User: The target is a lipocalin-like domain-containing protein from Capnocytophaga. Its site consists mostly of strands and neighbouring loops.

Target sequence: MRKLLTFIYFFSTLSVVFAQQPDSLATHPLIGTWTIQEQRLDGGSTHLNDCEKQSTYIFTTDEIIENYYKNYKGNCVVLNTNKDKYTLQGNRIIRRDEPELNNTFYIRDNILTLTFSGKDEDGNKHIAIIILKKTNP

Starting minibinder: LLPANAFLTRKQFREYILKNLHLLPPELQIKYREALDIWFYPDDDDNDPDIKDENKLSARIVGDIMLIIRSFHKDIREYQKELKKNQ

Structure prediction before any mutation:
Amino acid sequence: MRKLLTFIYFFSTLSVVFAQQPDSLATHPLIGTWTIQEQRLDGGSTHLNDCEKQSTYIFTTDEIIENYYKNYKGNCVVLNTNKDKYTLQGNRIIRRDEPELNNTFYIRDNILTLTFSGKDEDGNKHIAIIILKKTNP
Amino acid sequence: LLPANAFLTRKQFREYILKNLHLLPPELQIKYREALDIWFYPDDDDNDPDIKDENKLSARIVGDIMLIIRSFHKDIREYQKELKKNQ
């Protein structure tokens, strides 16, 4: 009797270890607040000033909140705040109202890389990249 | 309207916003005129060559333009939906 109950608990414990951290139970690594570190266009980079580095992307379970800061007449002001509903398809971010936006992500070591692709007026393809660091990982 | 992933210079962005402001109610037209002011008249101490040439794509600002364009299109869609709801 005790050996059977011990065996059941051992298998239950082992099953928990084998099923430990299934991806369906974990918080997605994208969830949280990300602070802009760098922006690139077609491999060219620019240095952001202290005001622009306050800009954030916030991912909740169903929304992206984008806050962008700019210097204006000696003040650091909010240029724009976006709030979008979204879903994920692999590494692709699908915004509900803009499903054709070519936006992908990559996460490593609390660094988020957002990639946007599109075309200019002449039809030339461009790739914009935003590199972000997780705030309070 | 342009696709959400269109890459615009500052000049093209300004022209696009001004051309399409009439698709918004007056209070939102003010919002986007102020956004153009903030964005196209940087502080005098800003020496970034990528911002100074309004005819070039800029690594520093292309993301900002895309963010504003997406907000602009969202506000247009919401206003058009409200117009249909009241028909």
């Amino acid at each position: 009797m005790r050996k059977l109950l011990t065996f059941i608990y051992f298998f239950s414990t082992l099953s928990v270890v084998f099923a430990q951290q299934p991806d369906s139970l974990a918080t997605h690594p994208l969830i949280g607040t990300w602070t802009i570190q760098e922006q690139r266009l077609d491999g060219g980079s620019t240095h952001l000033n202290d005001c622009e580095k306050q800009s954030t992307y916030i991912f909740t379970t169903d929304e992206i909140i984008e806050n962008y800061y700019k210097n204006y007449k000696g003040n650091c002001v909010v240029l724009n705040t976006n709030k979008d509903k979204y879903t994920l398809q692999g590494n692709r971010i699908i915004r509900r109202d803009e499903p054709e936006l070519n936006n992908t992500f990559y996460i490593r070591d609390n660094i988020l890389t957002l990639t946007f692709s599109g075309k200019d007026e002449d039809g030339n393809k461009h790739i914009a990249i935003i590199i972000l660091k997780k705030t309070n990982p | 309207l342009l696709p959400a992933n269109a890459f615009l210079t500052r000049k093209q962005f300004r022209e696009y916003i001004l051309k399409n402001l009439h698709l918004l109610p007056p209070e939102l037209q003010i919002k986007y005129r102020e956004a153009l002011d903030i964005w196209f008249y940087p502080d005098d101490d800003d020496n970034d060559p990528d911002i100074k040439d309004e005819n070039k794509l800029s690594a520093r600002i292309v993301g900002d333009i895309m963010l504003i364009i997406r907000s602009f299109h969202k506000d247009i869609r919401e206003y058009q939906k409200e117009l249909k709801k009241n028909q």

How should I read the comparisons?

Reply: All structures and binding effects here are predictions, with no binder made or assayed. Each round is compared with the parent sequence, the best design so far, and only improvements carry forward.

User: What does Phe7Gln do?

Reply: It is predicted to bind worse. The binder's loop residue Phe7 nestles among target Leu41, His126, Ala128 and the Ser117 to Asp120 stretch, with a backbone hydrogen bond to Lys119. Glutamine keeps no stable contact and the binder shifts, suggesting that the ring is an anchor.

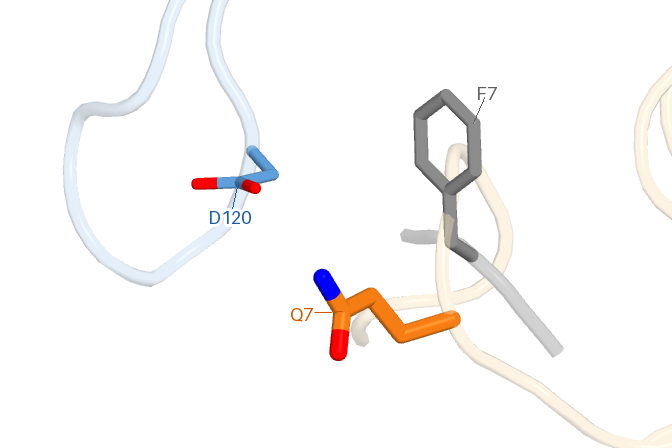
Phe7Gln near target Asp120, with the old binder overlaid on the new pose, the old side chain gray, the new orange and target residues blue. Only one of the repeated predictions is pictured each time, with dashes for its possible hydrogen bonds; a bond that most other predictions lack is treated as absent in the text.

User: And Ile38Trp with Asp48Asn?

Reply: The pair underperforms in silico. Ile38, in the binder's second helix, touches target Tyr72, Val77 and Leu79, whereas tryptophan keeps only Tyr72. Binder loop position 48 grazes target Thr46 either way, so poor tryptophan fit is the likelier cause, though it isn't isolated.

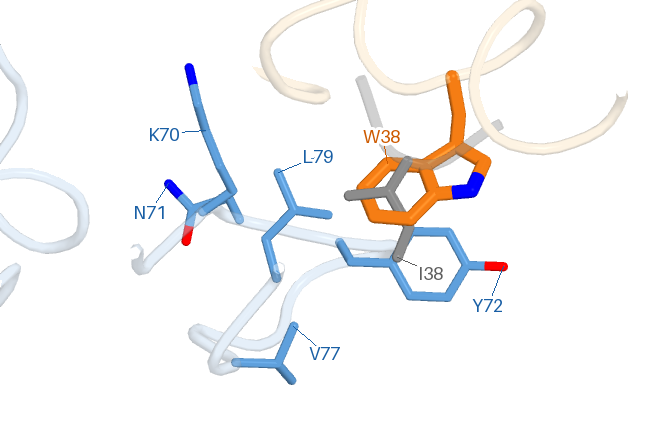
Ile38Trp beside target Tyr72, Val77 and Leu79.

User: What about Lys74Glu?

Reply: A large predicted loss follows. Lys74, in the binder's third helix, hydrogen-bonds to the backbone of target Lys83. The glutamate variant cannot be placed reliably, so repulsion from nearby target Asp84 is only a plausible explanation.

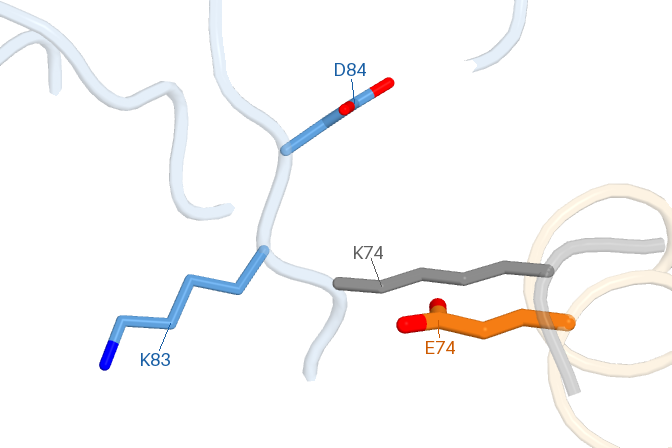
Lys74Glu near target Lys83 and Asp84.

User: How does Arg60Gly fare?

Reply: Predicted binding is about level. This binder loop loses a salt bridge to target Glu52 but also escapes the like charge of target Lys70. That relief, plus new packing by binder Val62, may offset the loss.

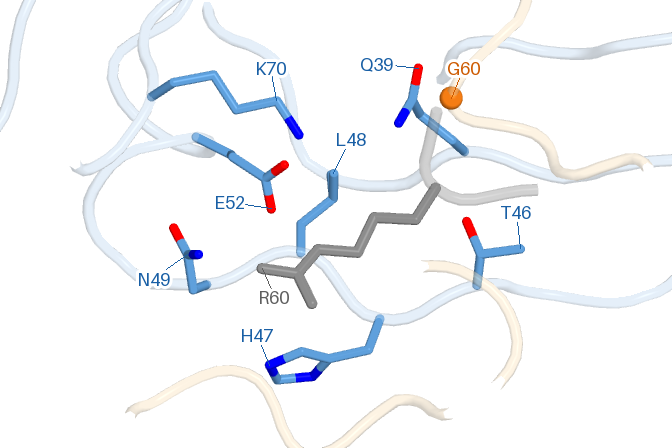
Arg60Gly with target Gln39, Thr46, Glu52 and Lys70.

User: And Arg77Asn?

Reply: Little changes in silico. Arg77, in the binder's third helix, only brushes target Asp97 and Glu98, and asparagine has no lasting contact, so there seems little to lose.

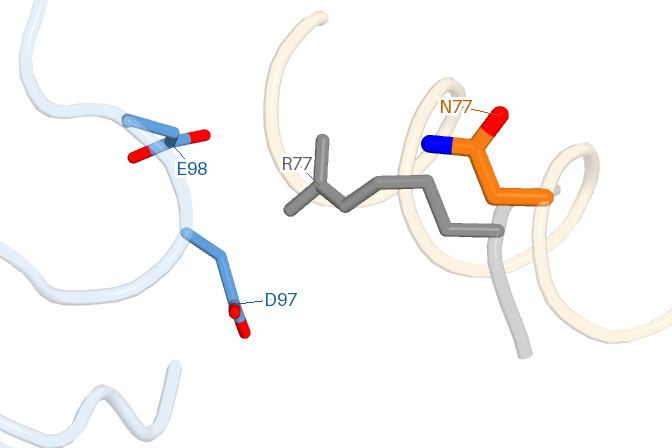
Arg77Asn near target Asp97 and Glu98.

User: What happens with Ile38Val?

Reply: It is expected to hurt. Valine retains target Tyr72 and Leu79 and adds Lys70, but loses Val77. Isoleucine's extra carbon may fill this hydrophobic patch better.

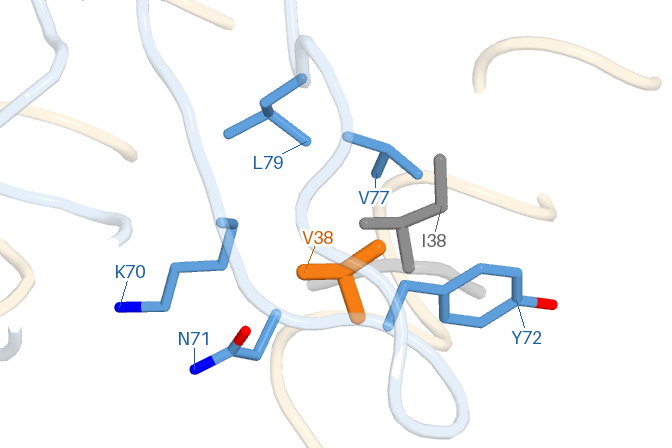
Ile38Val beside target Lys70, Tyr72, Val77 and Leu79.

User: Asp48His?

Reply: The predicted effect is negligible. Histidine rests against target His47, where aspartate only skimmed Thr46, but the new contact brings no evident benefit.

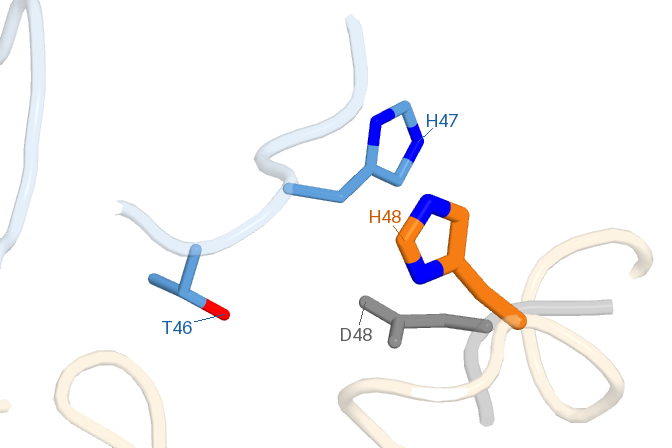
Asp48His near target Thr46 and His47.

User: What does Arg77Lys do?

Reply: It roughly matches the parent sequence in silico. Lysine keeps the positive charge but scarcely reaches target Asp97, consistent with a peripheral position.

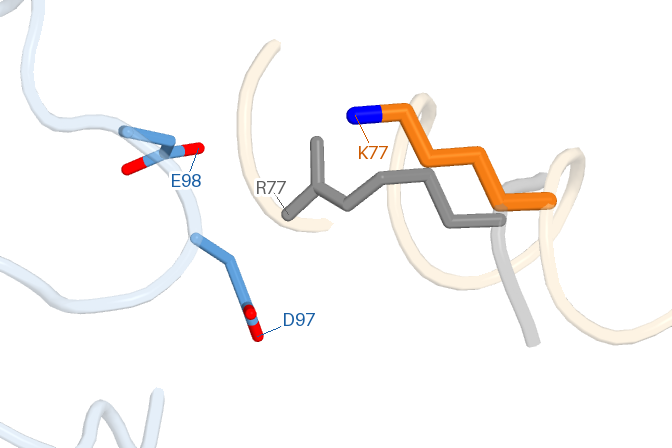
Arg77Lys near target Asp97 and Glu98.

User: How about Phe7Ser?

Reply: It is predicted to diminish binding sharply. The ring's packing and the backbone bond to target Lys119 vanish, the pose moves, and binder Asn5 loses target Ser117 and Gly118. A small polar side chain apparently cannot hold this loop in place.

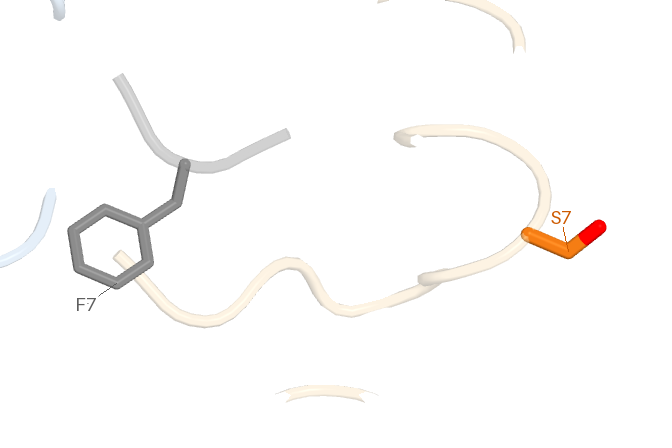
Phe7Ser, with the old binder overlaid on the new pose.

User: And Arg77Thr?

Reply: Predicted binding holds steady. Threonine gives up arginine's glancing contact with target Asp97 and Glu98, which again appears dispensable.

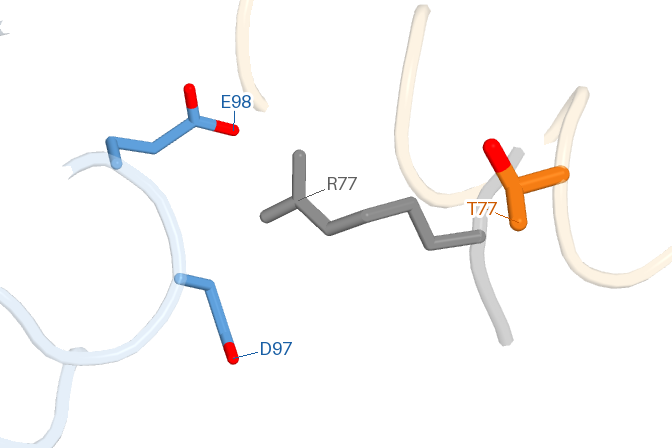
Arg77Thr near target Asp97 and Glu98.

User: What about Ile38Glu with Arg70Lys?

Reply: Together they are predicted to bind far worse. Glutamate hydrogen-bonds to target Tyr72 but abandons Val77 and Leu79. In the binder's third helix, Arg70 forms salt bridges with target Glu66, Asp84 and Glu98, while lysine bridges only to Glu66. Lost hydrophobic packing and reduced charge pairing could both contribute.

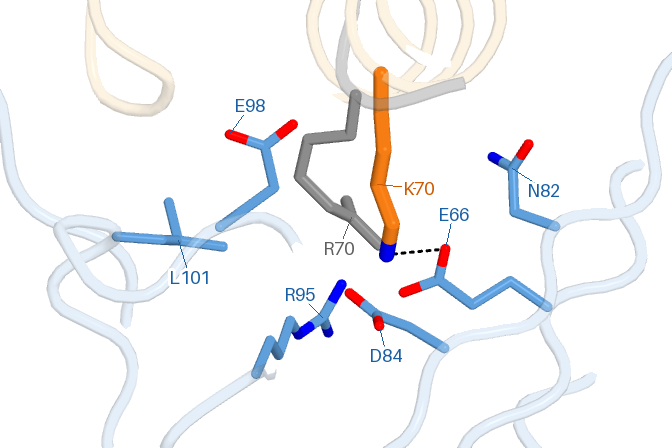
Arg70Lys among target Glu66, Asp84, Arg95 and Glu98.

User: What about Trp39Phe with Arg77Ala?

Reply: This round brings a predicted gain, and both edits enter the parent sequence. Phenylalanine, in the binder's second helix, leans on target Leu79 as tryptophan did, while alanine drops arginine's marginal contacts. Elsewhere, binder Ala59 and Lys74 gain hydrogen bonds to target Gln39 and Asn82, respectively. The local contacts don't explain the gain, and neither edit can take sole credit.

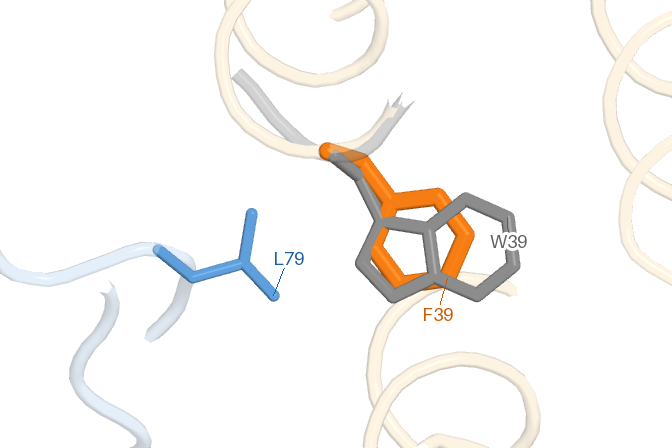
Trp39Phe beside target Leu79.

User: How does Lys74Arg compare?

Reply: It is about even in silico, so lysine stays. Arginine keeps the hydrogen bonds to target Asn82 and Lys83 and the salt bridge to Asp84, though not the parent sequence's bridge to Asp97. Either positive side chain seems to suit this acidic area.

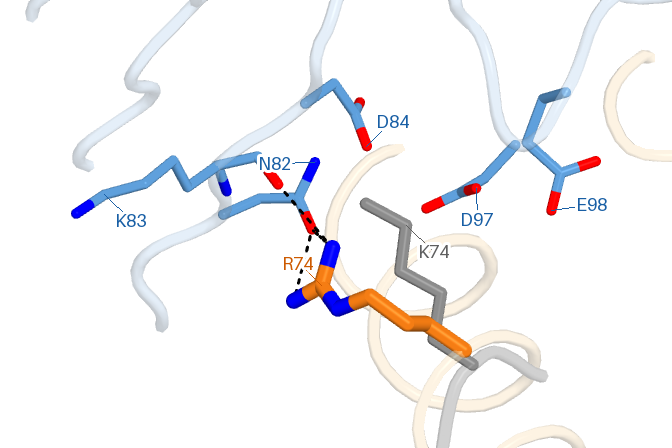
Lys74Arg with target Asn82, Lys83, Asp84 and Asp97.

User: And Leu67Ser?

Reply: It is predicted to boost binding and carries forward. Leucine, in the binder's third helix, lies against target Glu66, Tyr68, Asn80 and Asn82. Serine keeps the Tyr68 contact and hydrogen-bonds to Glu66 and Asn80, while binder Gly63 and Ser71 gain hydrogen bonds too. A small hydroxyl-bearing residue probably lets the helix settle onto this polar surface.

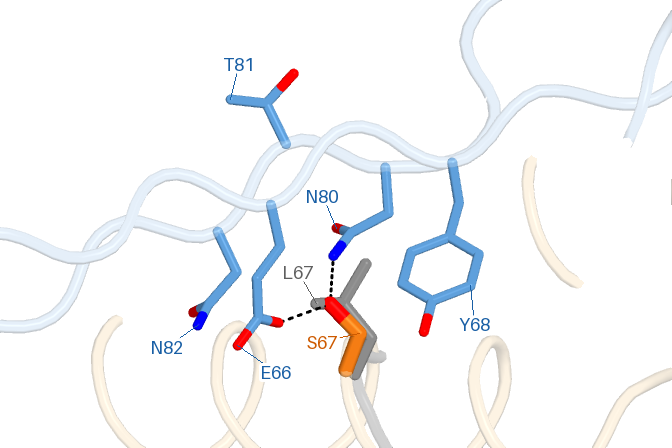
Leu67Ser with target Glu66, Tyr68, Asn80 and Asn82.

User: What do Phe7Tyr and Arg60Gln do together?

Reply: They make no appreciable predicted difference, and neither is kept. Tyrosine preserves most of the ring's packing and adds hydrogen bonds to the target backbone at Phe116 and Ala128. Glutamine replaces the salt bridge to target Glu52 with a hydrogen bond. Both look tolerated, although opposing effects could cancel.

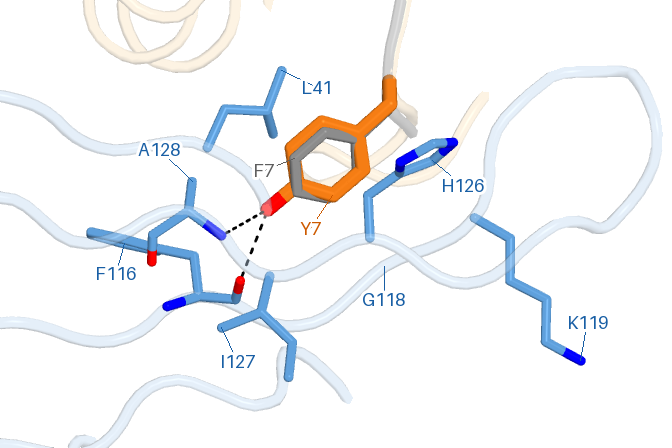
Phe7Tyr among target Leu41, Phe116, Lys119, His126 and Ala128.

User: Ser67Lys?

Reply: It underperforms badly in silico. Lysine reaches target Tyr57 but forfeits serine's side-chain hydrogen bonds to Glu66 and Asn80, with no salt bridge in return. It may be too long for this space.

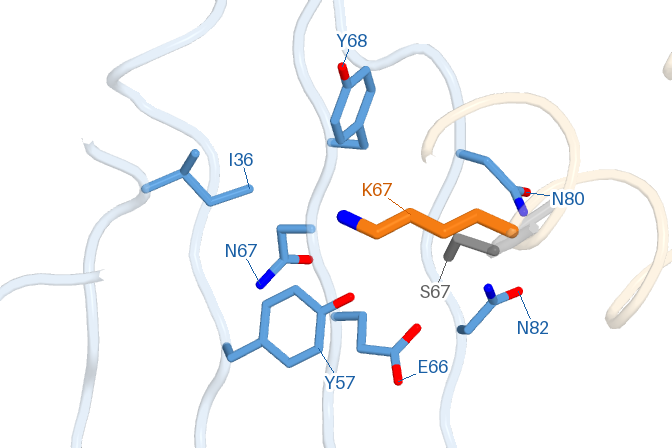
Ser67Lys among target Tyr57, Glu66, Tyr68 and Asn80.

User: And Ser67Tyr?

Reply: The predicted loss is large. Tyrosine hydrogen-bonds to target Tyr57 and Arg95 instead of Glu66 and Asn80, and binder Arg70 loses its salt bridge to target Glu66. The ring's bulk probably disturbs the surrounding network.

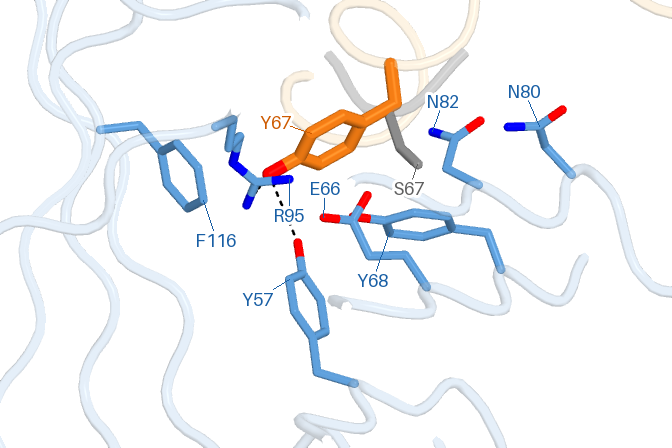
Ser67Tyr among target Tyr57, Glu66, Arg95 and Phe116.

User: What does Asp64Ala do?

Reply: It outperforms the parent sequence in silico and is kept. Aspartate, in the binder's third helix, touches target Tyr68 and Leu79 and forms a salt bridge with target Lys70. Alanine retains only Tyr68, while binder Ala59 regains its backbone bond to target Gln39. Partly burying a carboxylate may cost more than the bridge repays, though the contacts alone don't establish that.

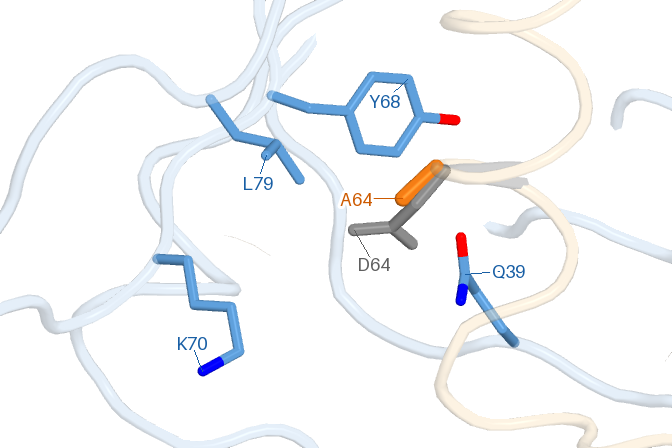
Asp64Ala with target Gln39, Tyr68, Lys70 and Leu79.

User: Which design is best overall?

Reply: The one combining Trp39Phe, Asp64Ala, Leu67Ser and Arg77Ala. It is predicted to bind far better than the start, with a confidently modelled interface.

Final sequence: LLPANAFLTRKQFREYILKNLHLLPPELQIKYREALDIFFYPDDDDNDPDIKDENKLSARIVGAIMSIIRSFHKDIAEYQKELKKNQ

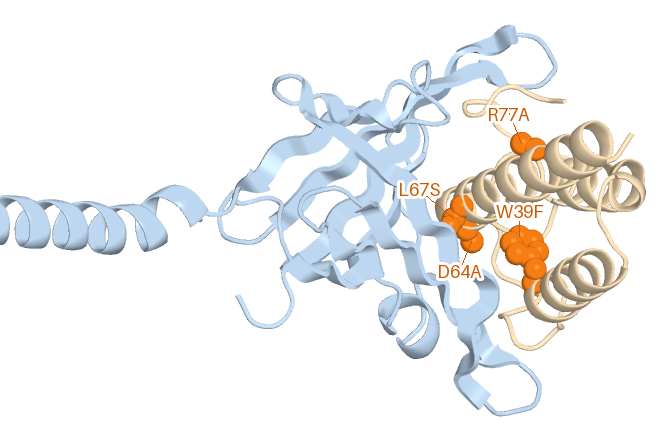
The final complex, with the target pale blue, the binder pale orange and side chains that differ from the start as orange spheres.

User: What does this target want from a binder?

Reply: The predictions favor an aromatic ring at binder position 7, against target Leu41, His126 and Ala128, and isoleucine at 38, spanning target Tyr72, Val77 and Leu79. Along the binder's third helix, they favor small residues facing target Tyr68: alanine at 64 and a hydrogen-bonding serine at 67. Further along, positive side chains suit the target's acidic patch, with lysine or arginine at 74 and probably arginine at 70. Binder Phe39 and Ala77 are supported only as a pair, while positions 48, 60 and 77 appear permissive.

The changes to avoid, by these predictions, are polar nonaromatic residues at 7, long or bulky ones at 67, negative charge at 74, and a shorter side chain at 38, where extra bulk or charge is also suspect.